Side-chain replacements in a minibinder against a Dactylosporangium WGR domain-containing protein

The target was a WGR domain-containing protein from Dactylosporangium, possibly a single domain of it: MTAQALGRLKDALVLVQGDVFASGLSFRLAVRSVGSFRGRPVYRVILEDGRFYGGQGALEGETEEDALAEVAEGVQDLFAEVLNIAWPDCAVHNRGLHMLCPAGSSPAWWCYFGEGHLVAPVGELSALNPS

The starting design was a minibinder of 83 residues: GARYFIFEFLNRLYVVRLSPSYRRALRSAFEAVSRVLEEHSDLSPEDLRELRELRRELRDQLRDFIKNRLESFDFRLFEVAAQ

Here is the predicted structure of the unmutated complex.
């Protein structure tokens, strides 16, 4: 893990933490080293109180887009497995949002209800749902 | 290969979808895919992409299960299985 990759992961967490707050949740998150694989530290998304889900994939952060997708997925896994929370929801359809990151595009939240629609780029839920 | 194992495991998941064993099976499949991605970094770019897409689908299925369980007796669980 390079210092630059860790920096990308921490920057991504700032954006995803914003989406968590925009969803009406107050859980605070961190990116920390938790365990090791082949003698190297493994980084994961954790709750501020130290709880984490050990079954999620290790964070790598090879690009800004990768870091953002990995952190967003890590928070989804953490919320599902540790907190039993399905996050995030589409405010319009009250359905779960799905994170997509097509090649050459930034990660975004999509609602699949009906014909489907883009809701917001990851990190931008507060900008589109000011209620 | 690893893809066939995961695919056959997922087919069994669709059969037991409405039970607590379904959530445990989704978690096991998710963790198996994650281990393959971490341990076999020499996979072809196509295989890596397919495994990452599969892991995303498993995550989405788990989240939909949690949502439907919290929404008490939601027929939409069957609609997700039909896709």

The site on the target included a largely acidic helix face (Glu73, Gln76, Asp77, Ala80 and Glu81), a loop bearing Tyr53 and Gly55 to Ala58, and loops from Asn84 to Leu97 leading into a strand at His98 to Leu100. All structures and outcomes were computed, not measured, with each effect obtained by comparing predicted interfaces. The starting design could not be placed on the target with confidence. Every replacement was made in the binder, on the best design so far.

1. With R56K and L62M, both in the third helix, computed binding went up sharply. The binder now took a defined position, in which Lys56 hydrogen-bonded to the backbone of the target's Met99 and Met62 grazed Ala80 and Glu81. Lysine is shorter than arginine and may have fitted better beside the strand, but the gain could not be divided between the replacements. Both were carried forward.

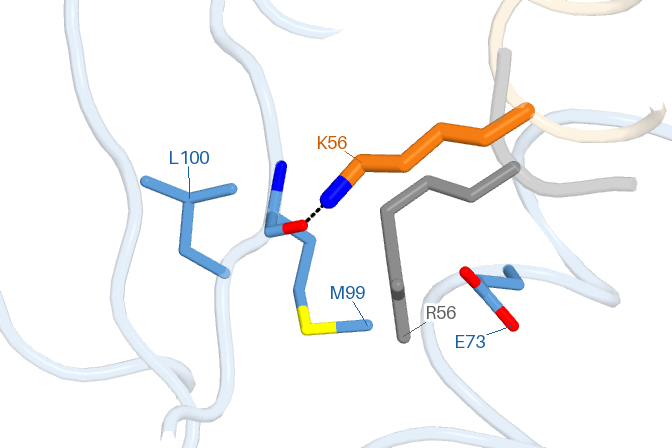
R56K beside the target's Glu73, Met99 and Leu100, with the old side chain in gray, the new one in orange and target residues in blue. These views use one predicted model apiece and draw its polar contacts as dashes; the text counts only contacts that most of the models share.

2. The pair E31A and S34A, in the second helix, left the design far behind in the prediction. Glu31 had hydrogen-bonded to the target's Tyr53 and rested against Tyr53 and Gly55, while Ser34 had only brushed Gly55. With the alanines, no reliable complex emerged. Losing the glutamate's reach and hydrogen bond seemed the likelier cause, although the replacements were not separated here.

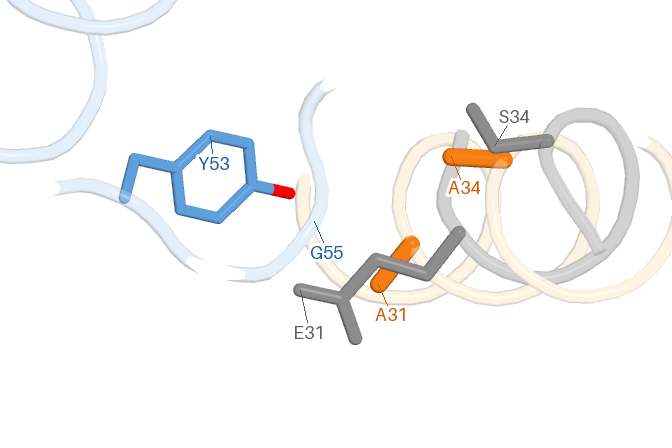
E31A and S34A near the target's Tyr53 and Gly55.

3. S34T alone raised predicted affinity. Where serine had made slight contact with the target's Gly55, threonine lightly met Gln56 and Gly57 as well. Threonine keeps the hydroxyl and adds a methyl group, which may have filled a little space against this glycine-rich loop. The replacement was retained.

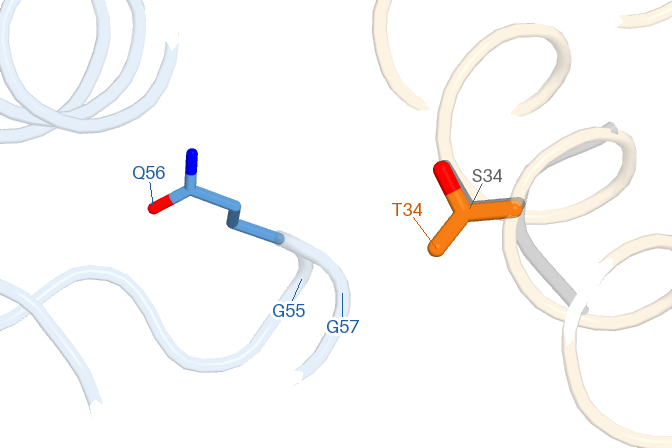
S34T with the target's Gly55, Gln56 and Gly57.

4. The design carrying I6S and E38D was predicted to bind more tightly. Position 6, in the first helix, had no lasting contact with the target as either residue. At position 38, in the second helix, the shorter aspartate kept the hydrogen bond that glutamate had made to the backbone of the target's Ala58. The contacts therefore did not explain the gain. With both replacements, this became the best design so far.

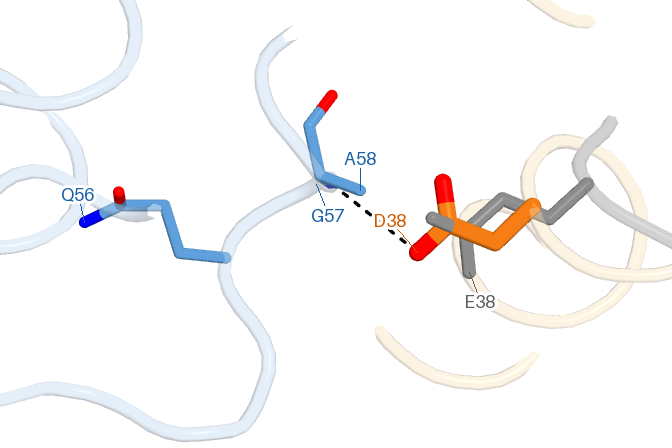
E38D beside the target's Gln56, Gly57 and Ala58.

5. Combining F30H with K56R lowered predicted affinity greatly. Phe30, in the second helix, had lain against the target's Tyr53 and Asp77, and Lys56 had bonded to the Met99 backbone. The variant had no dependable placement. Either the more polar ring or the return of the bulkier arginine could have been responsible, and neither was kept.

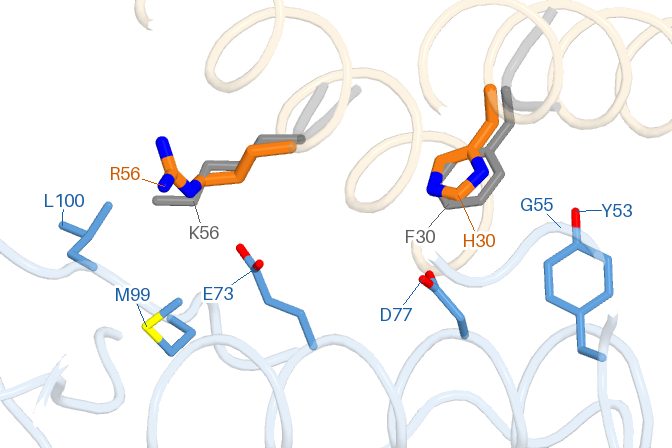
F30H and K56R among the target's Tyr53, Gly55, Glu73, Asp77, Met99 and Leu100.

6. R63F and R69G, both in the third helix, sent computed binding steeply down. Arg63 had leaned on the target's Ala86 and hydrogen-bonded to the backbones of Trp87 and Leu97. Phenylalanine lay against Gln76, Ala80, Ala86, Trp87 and Gly96, but its ring could not form those bonds. Position 69 made no regular contact before or after, though glycine may have loosened the helix.

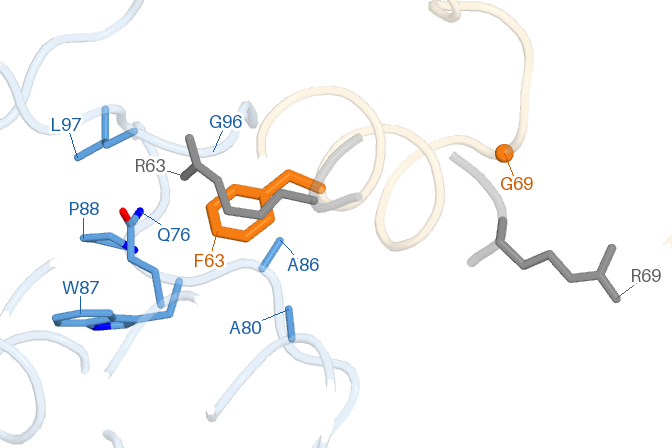
R63F, from the design with R69G, near the target's Gln76, Ala80, Ala86, Trp87, Gly96 and Leu97.

7. A design with F30H and K67L came out far behind in the prediction. Lys67, in the third helix, had formed a salt bridge with the target's Asp89, which an uncharged leucine cannot do, and the Phe30 ring against Tyr53 and Asp77 was altered at the same time. The position of the binder became uncertain, and the share of each replacement was unknown.

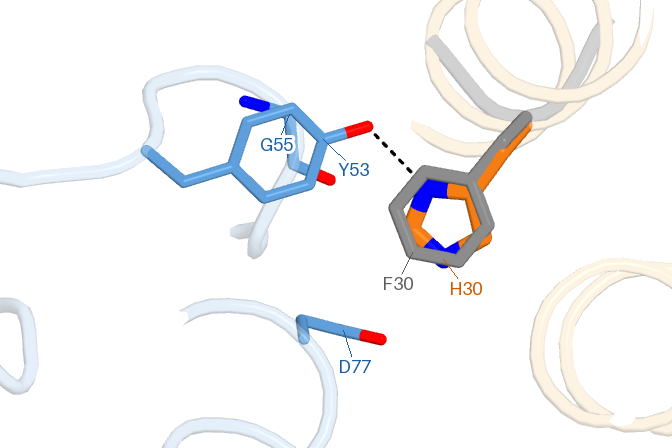
F30H, from the design with K67L, beside the target's Tyr53, Gly55 and Asp77.

8. R63F together with A81T was predicted to bind much more weakly. The binder's Ala81, near the end of its chain, had not engaged the target, whereas Arg63 had bonded to the Trp87 and Leu97 backbones. No trustworthy arrangement was found for the variant. Its resemblance to design 6 cast suspicion on position 63, without excluding an effect of the threonine.

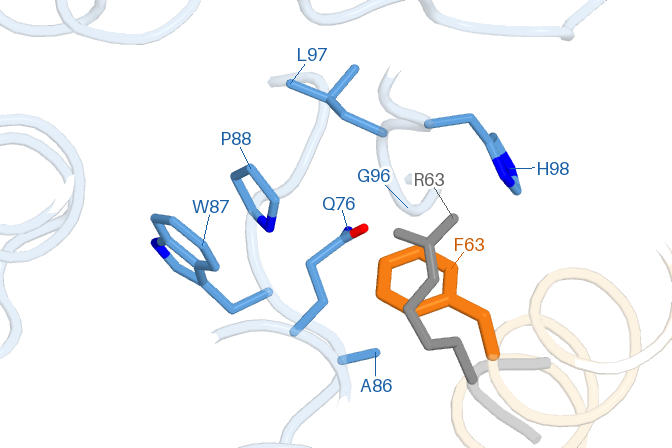
R63F, from the design with A81T, near the target's Gln76, Ala86, Trp87, Gly96 and Leu97.

9. Predicted affinity was much lower with K56R and K67L. Arg56 only skimmed the target's Met99 and Leu100, without lysine's backbone hydrogen bond, and Leu67 rested on Ala86 in place of the salt bridge to Asp89. Elsewhere, the binder's Met62 settled against Glu81, but its Arg27 no longer lay against that residue and its Arg63 lost the bond to Trp87. The new nonpolar contact apparently did not make up for the polar ones given up.

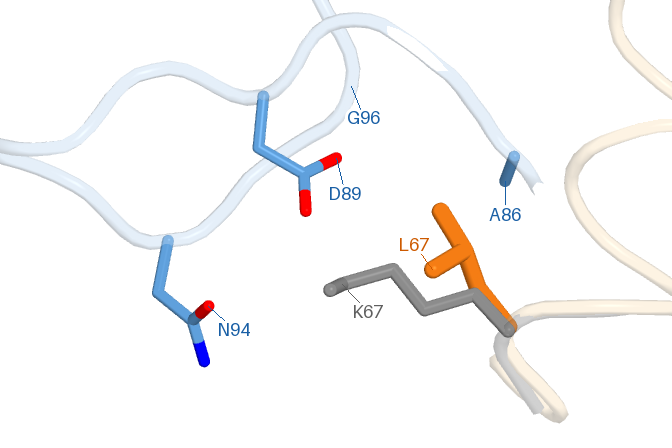
K67L, from the design with K56R, near the target's Ala86, Asp89, Asn94 and Gly96.

10. R63F by itself made computed binding fall a long way. The ring met the target's Gln76, Ala86 and Gly96, but the bonds to Trp87 and Leu97 were gone. The binder's Lys56 also exchanged its Met99 hydrogen bond for contact with Leu100, and its Phe30 parted from Tyr53. This replacement was thus sufficient for a large loss, probably because arginine's donors to the loop backbone helped to seat the whole binder.

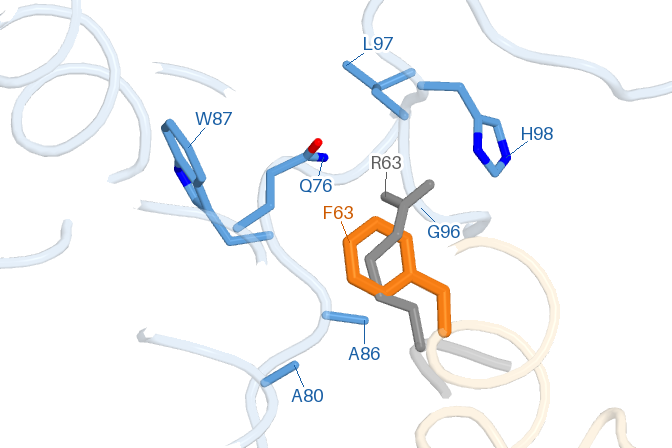
R63F with the target's Gln76, Ala80, Ala86, Trp87, Gly96, Leu97 and His98.

11. With R63F and F78P, the design finished far behind in the prediction. Phe63 again lay against the target's Gln76, Ala86 and Gly96 without the arginine's hydrogen bonds. Position 78 had no consistent contact as phenylalanine or proline. Proline can disrupt a helix, but R63F alone had already produced a large drop, so little could be inferred about it.

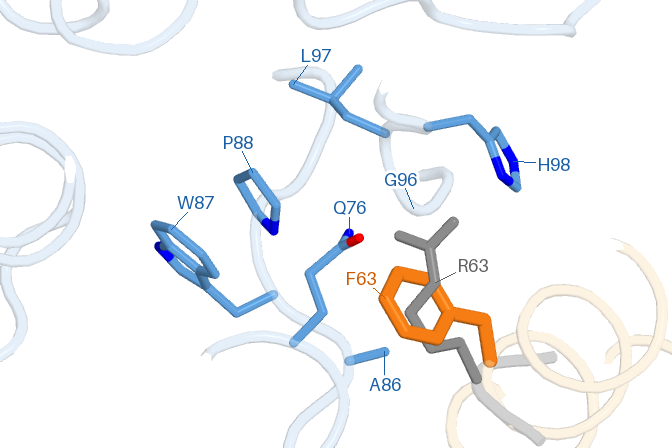
R63F, from the design with F78P, beside the target's Gln76, Ala86, Trp87, Gly96 and Leu97.

12. F30H on its own lowered predicted affinity. Histidine stayed against the target's Tyr53 and Asp77 and added hydrogen bonds to both. The binder's Thr34 gained a backbone bond and closer contact with Gly55, and its Met62 pressed on Glu81. However, its Glu31 lost the Tyr53 bond and the Gly55 contact, and its Arg63 lost the Trp87 bond. The new hydrogen bonds seemed to come at the expense of established ones. The decline was milder than in designs 5 and 7, suggesting that K56R and K67L had each added a cost.

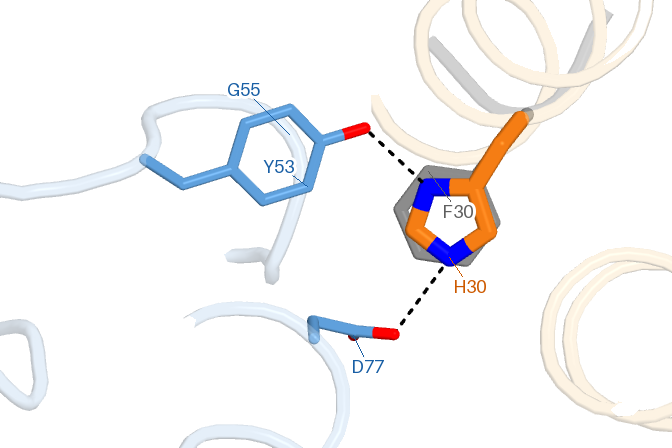
F30H beside the target's Tyr53, Gly55 and Asp77.

13. After R27H, in the second helix, the design was predicted to bind far more weakly. Arg27 had lain along the target's Glu81 and formed a salt bridge with it. Histidine is shorter and mostly uncharged at neutral pH, and with it the complex was no longer well defined. A long, positive side chain appeared to be needed opposite this acid.

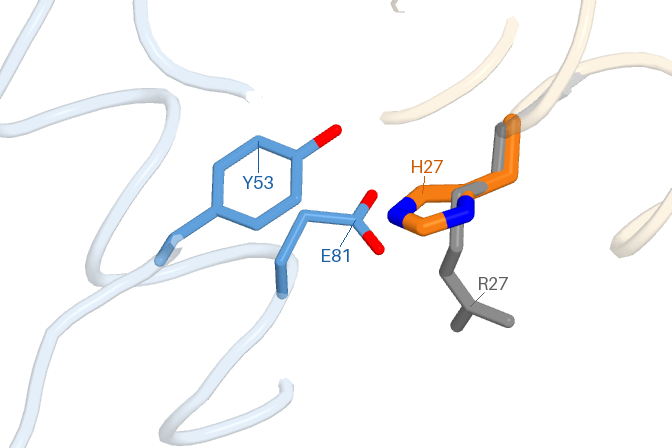
R27H near the target's Tyr53 and Glu81.

14. Computed binding went down with F30H and N68H. Position 68, in the third helix, made no sustained contact in either form. His30 again touched and hydrogen-bonded to the target's Tyr53 and Asp77. The binder's Thr34 engaged Gly55 more closely and its Arg27 gained a bond to the Glu81 backbone, while its Glu31 again lost the Tyr53 bond and the Gly55 contact. The repetition suggested that histidine at position 30 interfered with the neighbouring glutamate.

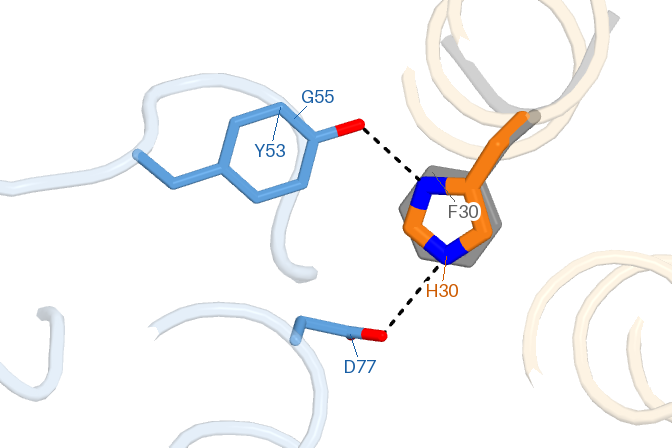
F30H, from the design with N68H, with the target's Tyr53, Gly55 and Asp77.

15. R59M and I66W, both in the third helix, gave a much lower predicted affinity. Arg59 had stretched across the target's Glu73, Gln76 and Asp77, forming salt bridges with the acids, and Ile66 had nestled among Ala80, Asn84, Ile85 and Ala86. The variant could not be positioned reliably. Methionine removed the charge and tryptophan may have been too large for the space, so either could have accounted for the loss.

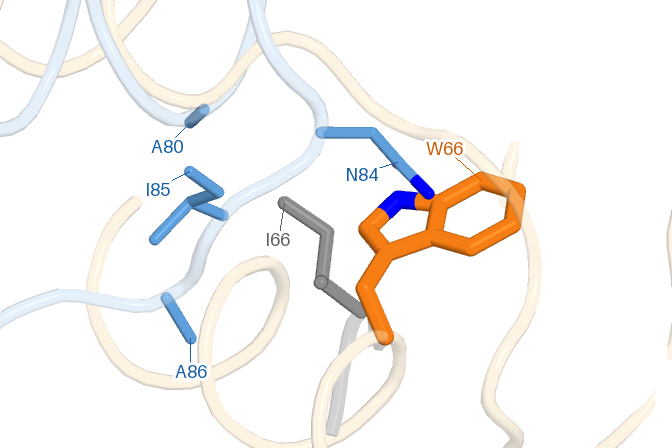
I66W near the target's Ala80, Asn84, Ile85 and Ala86, with the variant laid onto the earlier design's pose.

16. The single replacement E31V put the design far behind in the prediction, with no settled placement. Valine can neither hydrogen-bond to the target's Tyr53 nor reach as far as glutamate had along Tyr53 and Gly55, and its branching is less suited to a helix. This supported the inference from design 2 that the glutamate mattered.

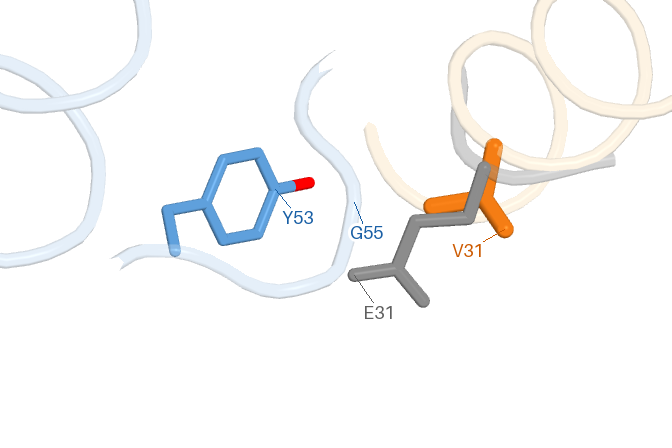
E31V beside the target's Tyr53 and Gly55.

17. With F30N and D60N, computed binding dropped heavily. Phe30 had offered a broad ring to the target's Tyr53 and Asp77, and Asp60, in the third helix, had touched and hydrogen-bonded to the target's His98. The model gave no assured position for the variant. Asparagine removed the ring at one position and the charge at the other, and these effects could not be told apart.

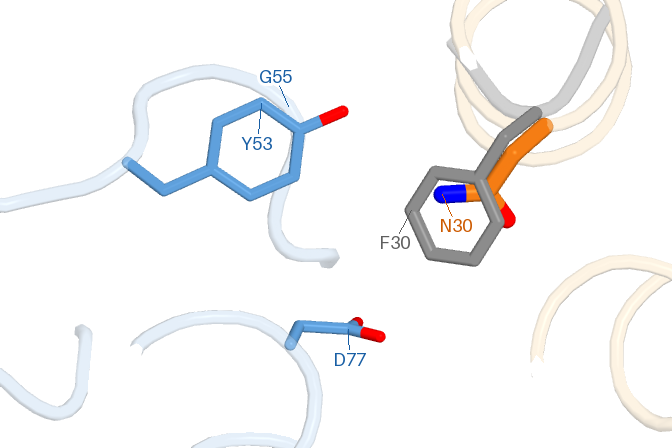
F30N, from the design with D60N, near the target's Tyr53, Gly55 and Asp77.

18. R63N was predicted to bind much more weakly, and the binder's location became doubtful. Asparagine can donate hydrogen bonds, but it is neutral and was probably too short to lie along the target's Ala86 and reach the Trp87 and Leu97 backbones as arginine had. Neither an aromatic ring nor a small polar group had substituted for Arg63.

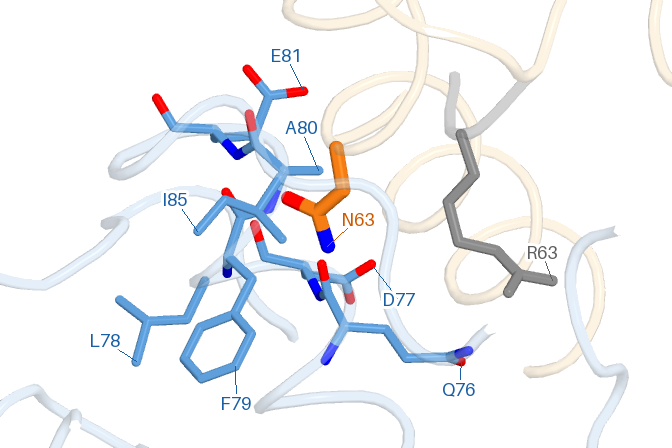
R63N with the target's Gln76 to Glu81 and Ile85, the variant laid onto the earlier design's pose.

19. D38E and K67R left predicted affinity essentially unchanged. Glu38 kept the hydrogen bond to the target's Ala58 backbone and added contact with Gly57, while Arg67 preserved the salt bridge to Asp89. Both positions seemed to tolerate a change of size when the charge was conserved, although opposing effects could have cancelled. The replacements were not carried forward.

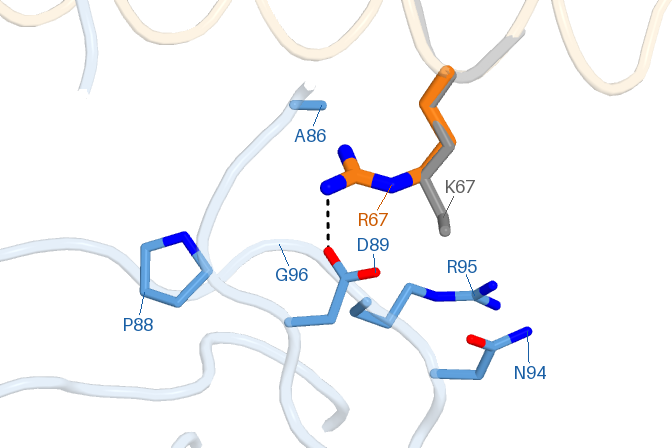
K67R, from the design with D38E, near the target's Ala86, Pro88, Asp89, Asn94, Arg95 and Gly96.

The best design overall was design 4, which carried I6S, S34T, E38D, R56K and L62M. It had a confidently modelled interface and came out far ahead of the starting design in the prediction. Its sequence was: GARYFSFEFLNRLYVVRLSPSYRRALRSAFEAVTRVLDEHSDLSPEDLRELRELRKELRDQMRDFIKNRLESFDFRLFEVAAQ

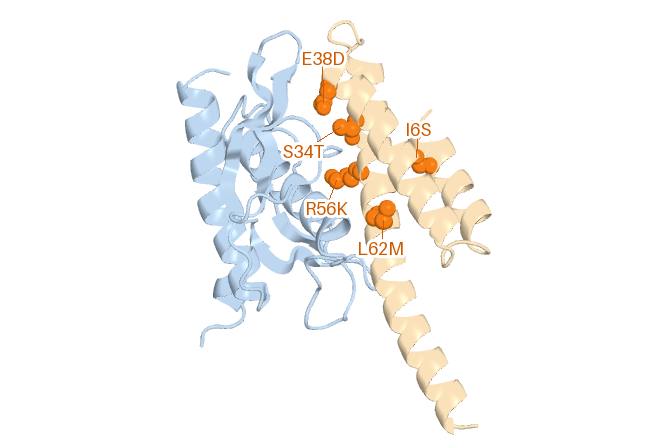
The final complex, with the target in pale blue, the binder in pale orange and the side chains that differ from the start as orange spheres.

Against this target, the predictions favored a binder whose second and third helices presented long, charged side chains to acids and exposed backbone. Single replacements gave the firmest support for binder Arg27 opposite Glu81, Glu31 at Tyr53, and Arg63 reaching the Trp87 and Leu97 backbones. They also favored a nonpolar ring, Phe30, against Tyr53 and Asp77, and threonine over serine at position 34 beside the Gly55 loop.

Evidence from paired replacements was less direct. It favored lysine at binder position 56 for the Met99 backbone, Arg59 across Glu73 and Asp77, Asp60 at His98, and the compact, nonpolar Ile66 beside Ala80 and Ala86. Either acid appeared acceptable at position 38 for the Ala58 backbone, as did lysine or arginine at position 67 for Asp89. Met62 and Ser6 accompanied gains without being isolated. The binder's Arg23, bonded to Asn84 and the Ala80 backbone, and its Glu39, lying against Phe37, were never varied.

The predictions argued against shortening or neutralizing the charged side chains at binder positions 27, 31 and 63, against exchanging hydrogen bonds and salt bridges for nonpolar contact, and against a polar residue at position 30, where new hydrogen bonds came with the loss of existing ones.